# Mutations in a helical minibinder against a Paraburkholderia plasmid stabilization protein

The starting design was a 66-residue minibinder with two helices, and it had no reliably predicted position on its target, a plasmid stabilization protein from Paraburkholderia. All structures and binding outcomes described here were computed, and none came from an assay.

Target sequence: MTHRVVILESAEDDIREIRRYVVSQFGQNTWSQTWSTLKQTIRRLADFPDSGGRVDELRELNMIQFRQVISGANRVVYQVADDMVYVHVVCDSRMDLTALLHRRLLRSI

Starting design: DYKKREGESKEEWRKRRKEIKVEMAKRFHELKRIIKEFGDSKEGREAQRQLQELLKNFLDLEQNPN

Predicted complex (target, then binder):
Amino acid sequence: MTHRVVILESAEDDIREIRRYVVSQFGQNTWSQTWSTLKQTIRRLADFPDSGGRVDELRELNMIQFRQVISGANRVVYQVADDMVYVHVVCDSRMDLTALLHRRLLRSI
Amino acid sequence: DYKKREGESKEEWRKRRKEIKVEMAKRFHELKRIIKEFGDSKEGREAQRQLQELLKNFLDLEQNPN
Repeated sequence: MTHRVVILESAEDDIREIRRYVVSQFGQNTWSQTWSTLKQTIRRLADFPDSGGRVDELRELNMIQFRQVISGANRVVYQVADDMVYVHVVCDSRMDLTALLHRRLLRSI
Repeated sequence: DYKKREGESKEEWRKRRKEIKVEMAKRFHELKRIIKEFGDSKEGREAQRQLQELLKNFLDLEQNPN
């Protein structure tokens, strides 16, 4: 059963922030490789929605429906609901998820 | 509570959604101040728990865009 993958607007913002950082620090060629890897990771979720591991930070909040997959130095945090996969966060795999969500809240005011 | 209501216009929902975010941001600042001031005390740990709940509610809100 193939799921539909939706990248939420805030996750699209995350990807744009990663692009700005990677291009600035490592150049366009590195971004092209990063983006290719991210696309492949996200596309695979359509066929393998349950392949992601648990997100310890969110399980502490009793939000057990969220999963994550690693994509190079980044991670993709998503939720499976019915026949849909909602990508919520794309960030450096070492980033404090709580701090990221706080910055996102302030950004959206 | 974090989704558009039956009979609510798109503009009414957008305004209410923004108001919810403003209140979440105010609560977030208050909780961070308590955590900084009280640390690992009972008060600090309770504020940390409430901060985690606030972030959960924010994620729920994000699933219901304007």

Each design was made from the best design so far and compared with it. All mutations were in the binder.

## Design 1: F28Y + Q52N

The pair F28Y + Q52N was predicted to be neutral. It added a hydroxyl to a ring in the binder's first helix and shortened an amide side chain in the second. The binder could not be placed reliably before or after, so there were no contacts to interpret, and the starting design was kept.

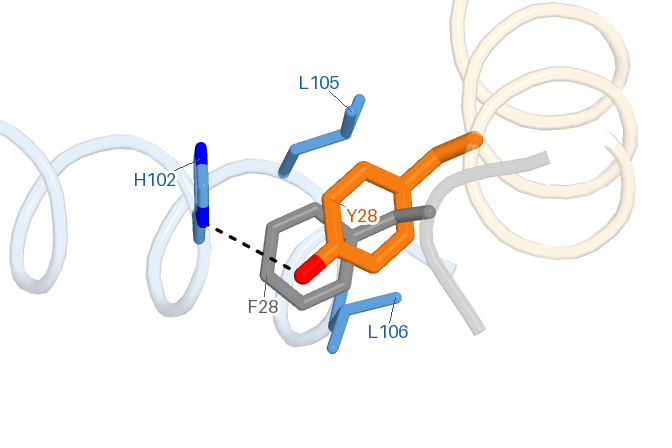
F28Y is shown with target H102, L105 and L106, the old side chain in gray, the new one in orange and the target's residues in blue. Each close-up shows one of several predicted models, with close polar atoms joined by dashes; only those that persist from model to model count as bonds in the text.

## Design 2: K21Y

Predicted affinity was lower with K21Y. A flexible, positively charged side chain in the first helix gave way to a bulky aromatic one. With the binding mode still uncertain, the structure offered no explanation, and the mutation was dropped.

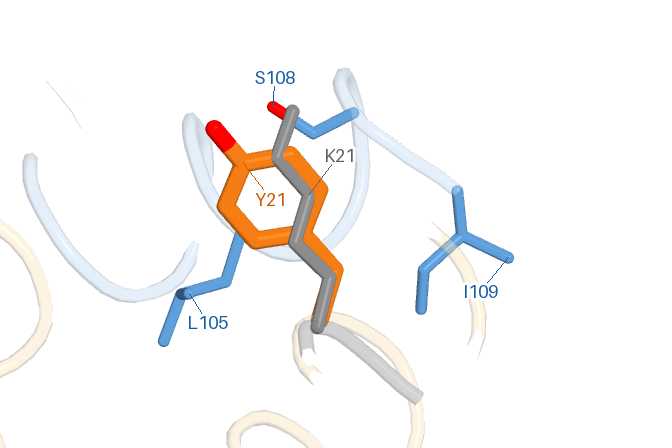
K21Y is shown with target L105, S108 and I109.

## Design 3: K21T

K21T was also expected to reduce affinity, and the binder's placement stayed unresolved. Threonine is small and branched where tyrosine is large and flat, so the common factor may have been the loss of lysine's charge, its reach or its comfort in a helix.

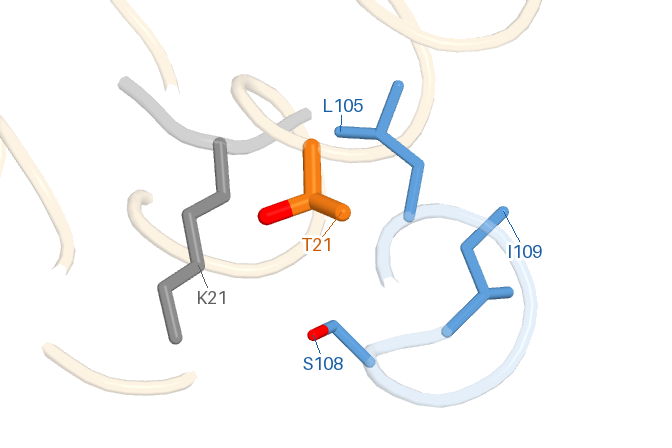
K21T appears alongside target L105, S108 and I109.

## Design 4: K21A + L55R

Together, K21A + L55R were predicted to be deleterious. They trimmed the lysine to a methyl group and put a charge in place of a leucine in the second helix. No dependable complex emerged, and the cost could not be divided between the mutations.

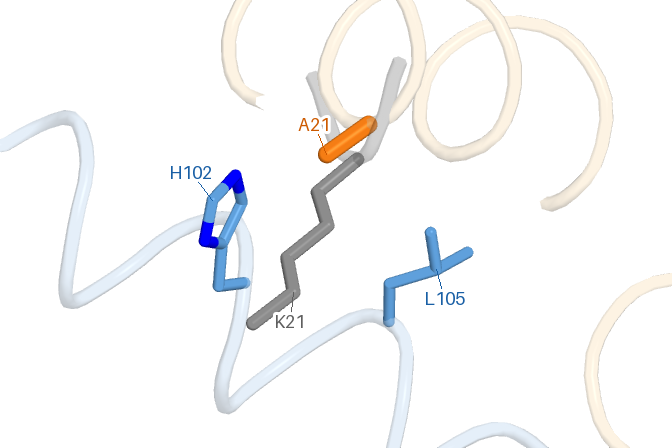
K21A is shown with target H102 and L105, the old binder superimposed on the new pose.

## Design 5: V22T + F28L

With V22T + F28L, predicted affinity fell below that of the starting design, which remained the best design so far. Both mutations lay in the first helix, one making a valine more polar and the other removing an aromatic ring. The arrangement of the two chains was again too uncertain to suggest a cause.

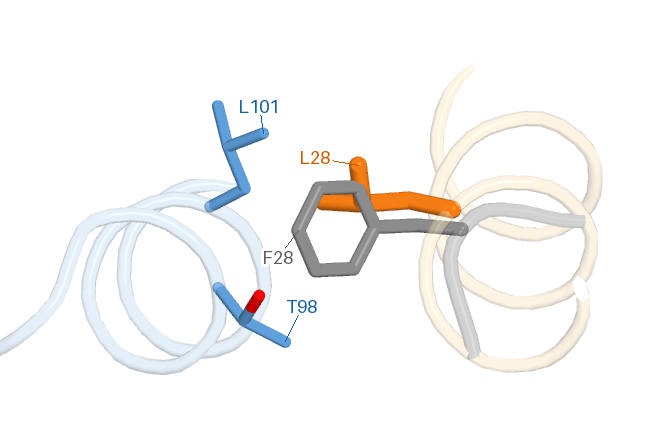
F28L is shown with target T98 and L101, the old binder overlaid on the new pose.

## Design 6: F28Y + Q63R

F28Y + Q63R was expected to enhance affinity, and both mutations were carried forward. The binder now had a well-defined place on the target. Its Y28 hydrogen-bonded to target H102 and lay against that histidine, L105 and L106, a helical patch well suited to a ring with a polar tip. Near the end of the second helix, binder R63 rested on target Q79 and Y86, both in strands, and on the loop residue L8.

F28Y had not settled the binder when paired with Q52N, which suggested that the arginine mattered. Whether it needed the tyrosine's help was not tested.

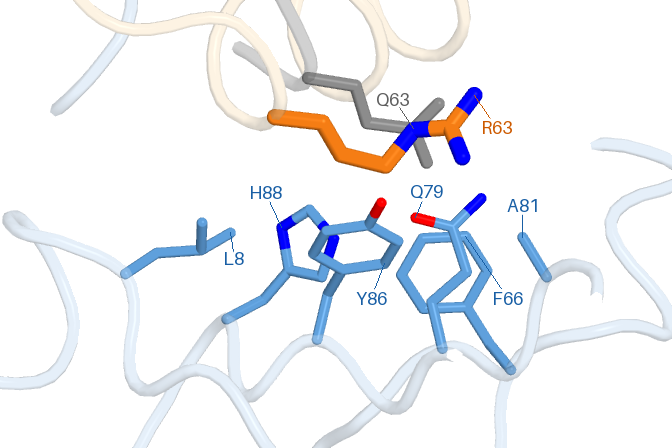
Q63R is shown among target L8, F66, Q79, A81, Y86 and H88.

## Design 7: Q52N

On this background, Q52N was predicted to be beneficial and joined the best design so far. Glutamine and asparagine both touched target L61, so the local contact explained little. The gains came elsewhere, as binder L51 met target H102 and binder R63 reached target H88. The shorter side chain may have let the second helix seat more closely, an advantage that might have been hidden in design 1, where the binder had no defined seat.

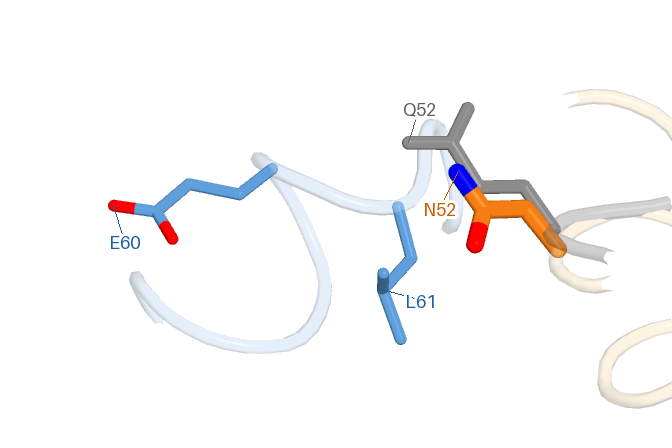
Q52N appears with target E60 and L61.

## Design 8: M24Y

M24Y was expected to reduce affinity sharply. The methionine, in the first helix, had only grazed target L105, yet with tyrosine there the whole binder lost its defined placement. A rigid ring probably could not fit where a flexible chain had. A light contact was evidently no guarantee of spare room, and M24 stayed.

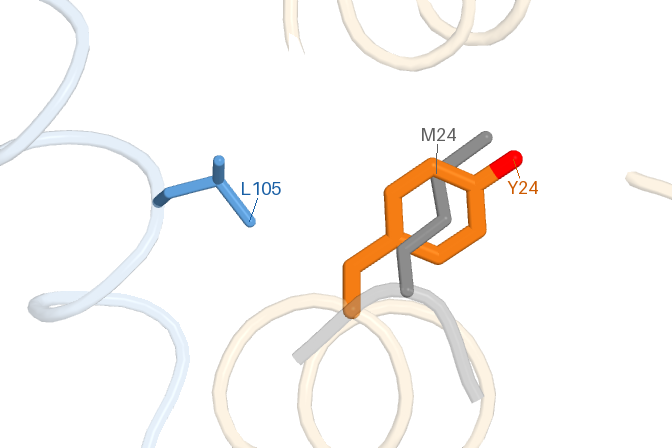
M24Y is shown with target L105.

## Design 9: R63K

Predicted affinity was essentially unchanged by R63K. Lysine reproduced the arginine's hydrogen bond to target Q79 and its contacts with Q79, Y86 and H88. The site seemed to accept a long chain ending in a positively charged donor, without needing the guanidinium group itself. Arginine was retained.

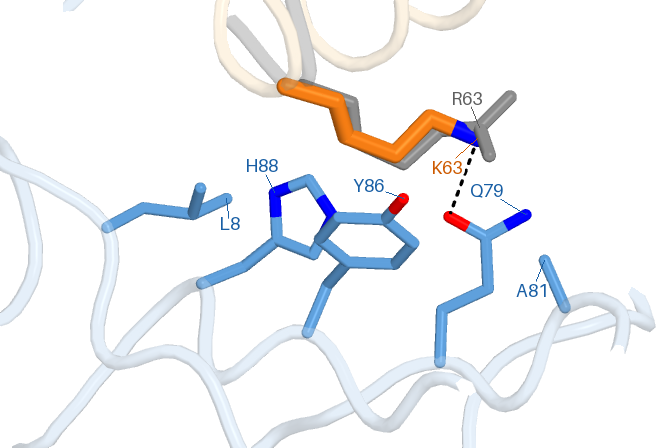
R63K is shown with target L8, Q79, A81, Y86 and H88.

## Design 10: N52K

N52K was predicted to be strongly deleterious. Lysine still touched target L61, but contacts changed further along the second helix. Binder L55 picked up target L61, binder L59 picked up target M63, and binder E62 lost its salt bridge to target R104.

The longer, charged side chain may have nudged the helix into a poorer position, which would fit asparagine's earlier advantage over glutamine. The added contacts did not make a better interface, and N52 was kept.

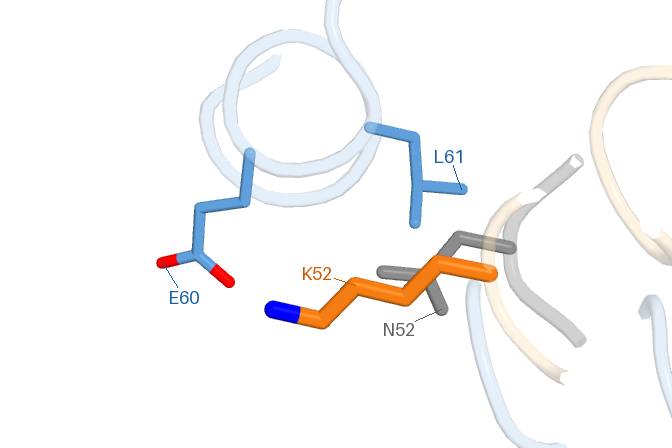
N52K appears alongside target E60 and L61.

## Design 11: K21E + R63Y

Predicted affinity was far lower for K21E + R63Y. Beforehand, binder K21 had leaned on target S108, and binder R63 had hydrogen-bonded to target Q79 while lying across Y86 and H88. Afterwards the complex could not be modelled with confidence. Reversing one positive charge and removing another may have disturbed both patches, though neither mutation could be blamed individually. Both were discarded.

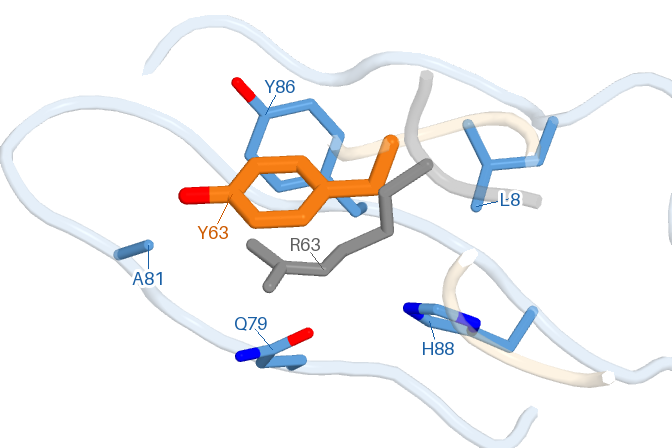
R63Y is shown with target L8, Q79, A81, Y86 and H88.

## Design 12: A25K

A25K raised predicted affinity and was carried forward. The alanine, in the first helix, had contacted I109 at the end of the target chain. Lysine instead lay along target L106 and hydrogen-bonded to its backbone. The longer side chain probably helped by reaching the patch that binder Y28 already used, although this design could not separate the value of its carbon chain from that of its amino group.

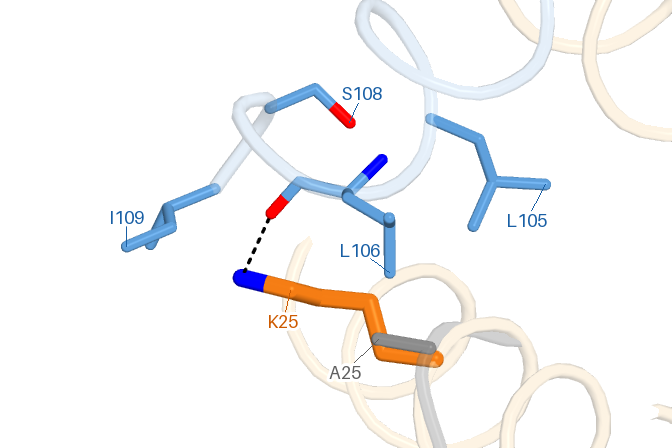
A25K is shown with target L105, L106, S108 and I109.

## Design 13: L59F

L59F was expected to reduce affinity greatly. The leucine, in the second helix, had sat against target F66 and L101. Phenylalanine kept those partners and added target M63 and H88, but binder L51 came away from target H102. The ring may have been too bulky, propping the helix up even as it touched more of the target locally. Leucine was kept.

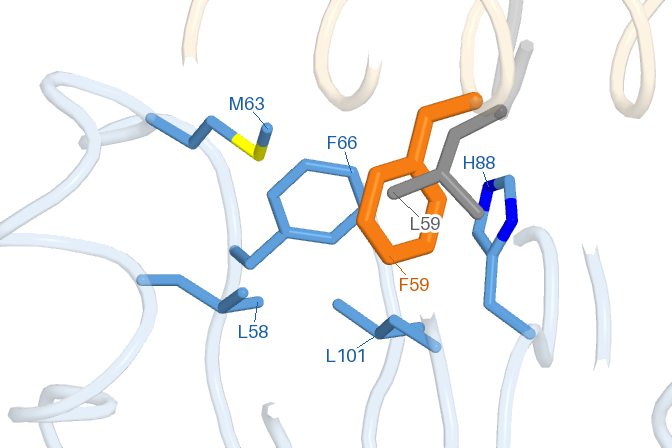
L59F appears among target L58, M63, F66, H88 and L101.

## Design 14: L59T

L59T was predicted to be neutral and was not adopted. Threonine held on to target F66 but no longer reached L101, and binder E62 lost both its hydrogen bond to target S10 and its salt bridge to target R104. The contacts did not explain why these losses were tolerated. Position 59 appeared to accept a smaller residue more readily than a larger one, and the missing salt bridge now looked insufficient to account for the N52K result.

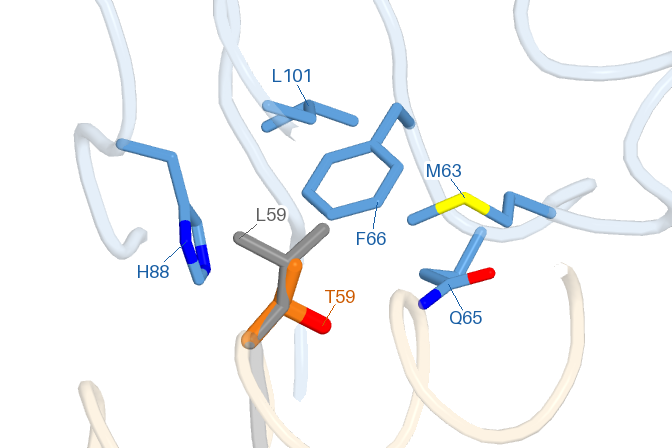
L59T is shown with target M63, Q65, F66, H88 and L101.

## Design 15: N52P + R63A

The combination N52P + R63A gave much lower predicted affinity and was set aside. Proline gave up the contact with target L61 and found no stable replacement, while alanine lost the hydrogen bond and only brushed target Q79 and H88. Binder K21 also left target S108, and the salt bridge from binder E62 to target R104 broke. Proline tends to disrupt a helix and alanine has little reach, so either or both could have been responsible.

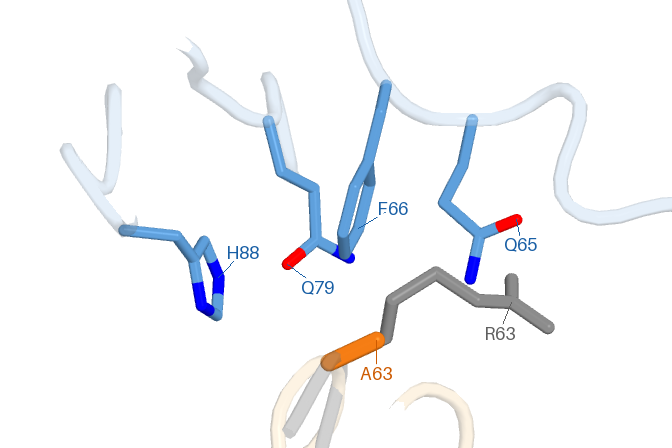
R63A is shown with target Q65, F66, Q79 and H88, the old binder superimposed on the new pose.

## Design 16: L55F

L55F was predicted to be highly deleterious. The leucine had nestled among target M63, L101 and H102, whereas phenylalanine traded M63 for L105. Binder K32 gained a contact with target H102, but binder L51 lost that histidine and binder L59 lost target L101. As at position 59, a ring on this face of the second helix seemed to displace its neighbours, and the leucine stayed.

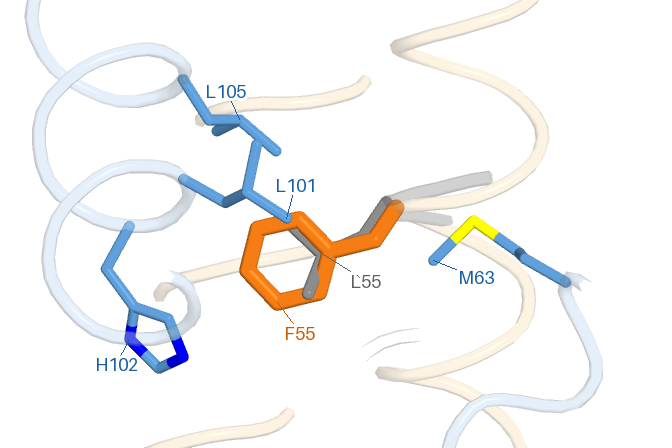
L55F appears with target M63, L101, H102 and L105.

## Design 17: K25I

K25I was expected to enhance affinity, and it became part of the best design so far. Isoleucine gave up the hydrogen bond to the backbone of target L106 but engaged L105, L106 and I109 together. Elsewhere, binder L54 lost target L105 and binder L55 lost target L101.

The progression from alanine through lysine to isoleucine suggested that covering this hydrophobic patch counted for more than the hydrogen bond. Lysine may have served largely through its carbon chain.

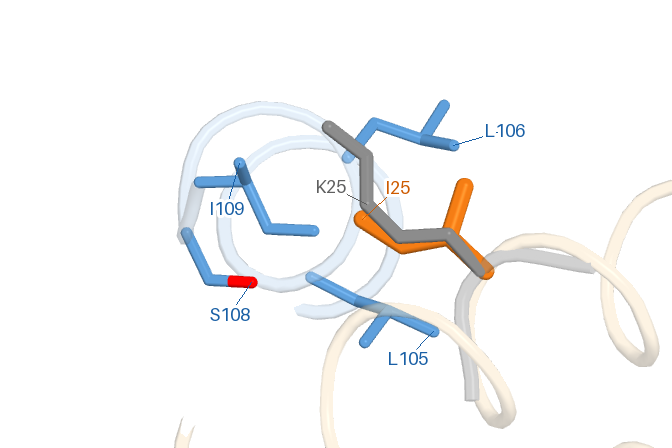
K25I is shown with target L105, L106, S108 and I109.

## Design 18: R63L

Predicted affinity was lower with R63L, so arginine remained. Leucine still contacted target Q79, Y86 and H88 but could not hydrogen-bond to Q79. Since lysine had kept that bond at no evident cost, the site probably favored a long side chain with a charged, hydrogen-bonding tip over a purely nonpolar one.

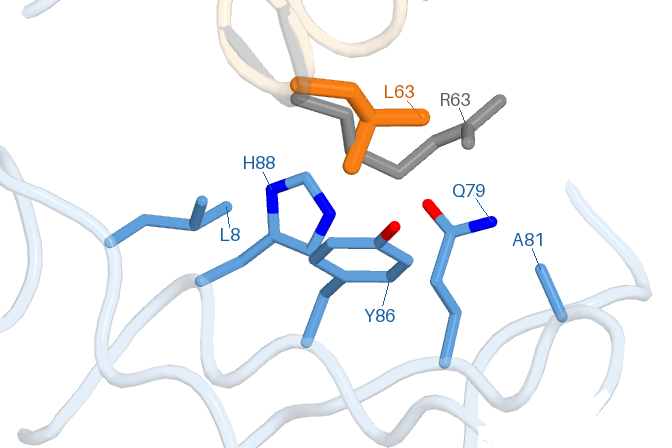
R63L appears with target L8, Q79, A81, Y86 and H88.

## The overall best: A25I + F28Y + Q52N + Q63R

Design 17 was the best of the series. It had a confidently modelled interface and far higher predicted affinity than the starting design.

Final sequence: DYKKREGESKEEWRKRRKEIKVEMIKRYHELKRIIKEFGDSKEGREAQRQLNELLKNFLDLERNPN

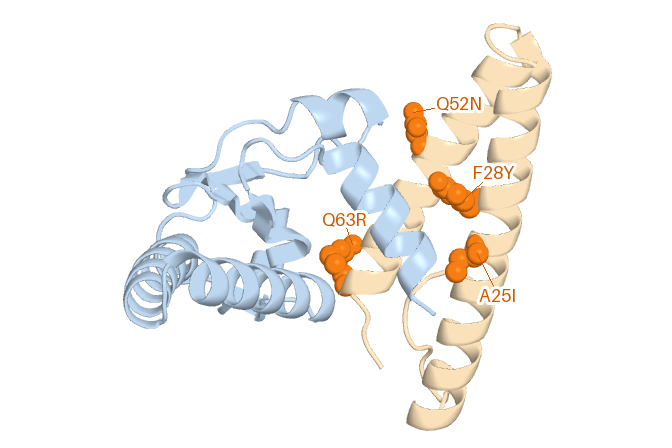
The whole final complex is shown with the target in pale blue, the binder in pale orange and the side chains that differ from the start as orange spheres.

## What this target wanted from a binder

The predictions favored a binder that covered the hydrophobic surface of the target's C-terminal helix and tail. From the first helix, that meant a branched nonpolar residue at 25 against target L105, L106 and I109, and a tyrosine at 28 that also hydrogen-bonded to target H102. Lysine at 21 lay against target S108 and I109, and every design that replaced it had lower predicted affinity.

From the second helix, leucine suited position 55, against target H102 and L105, and position 59, against target F66, H88 and L101, although threonine was tolerated at 59. A short amide did best at 52, beside target L61. At 63 the predictions favored arginine or lysine, able to lie across target Y86 and H88 and hydrogen-bond to Q79. Binder K56 met target M63, binder F58 met target R104, L105 and S108, and binder E62 hydrogen-bonded to target S10, but these positions were never varied.

The predictions argued against aromatic rings at 24, 55 and 59, lysine at 52 and leucine at 63. Proline at 52 and tyrosine or alanine at 63 were also suspect, though each was tried only alongside another mutation. In general, side chains that fitted without disturbing their neighbours fared better than bulkier ones that merely touched more of the target.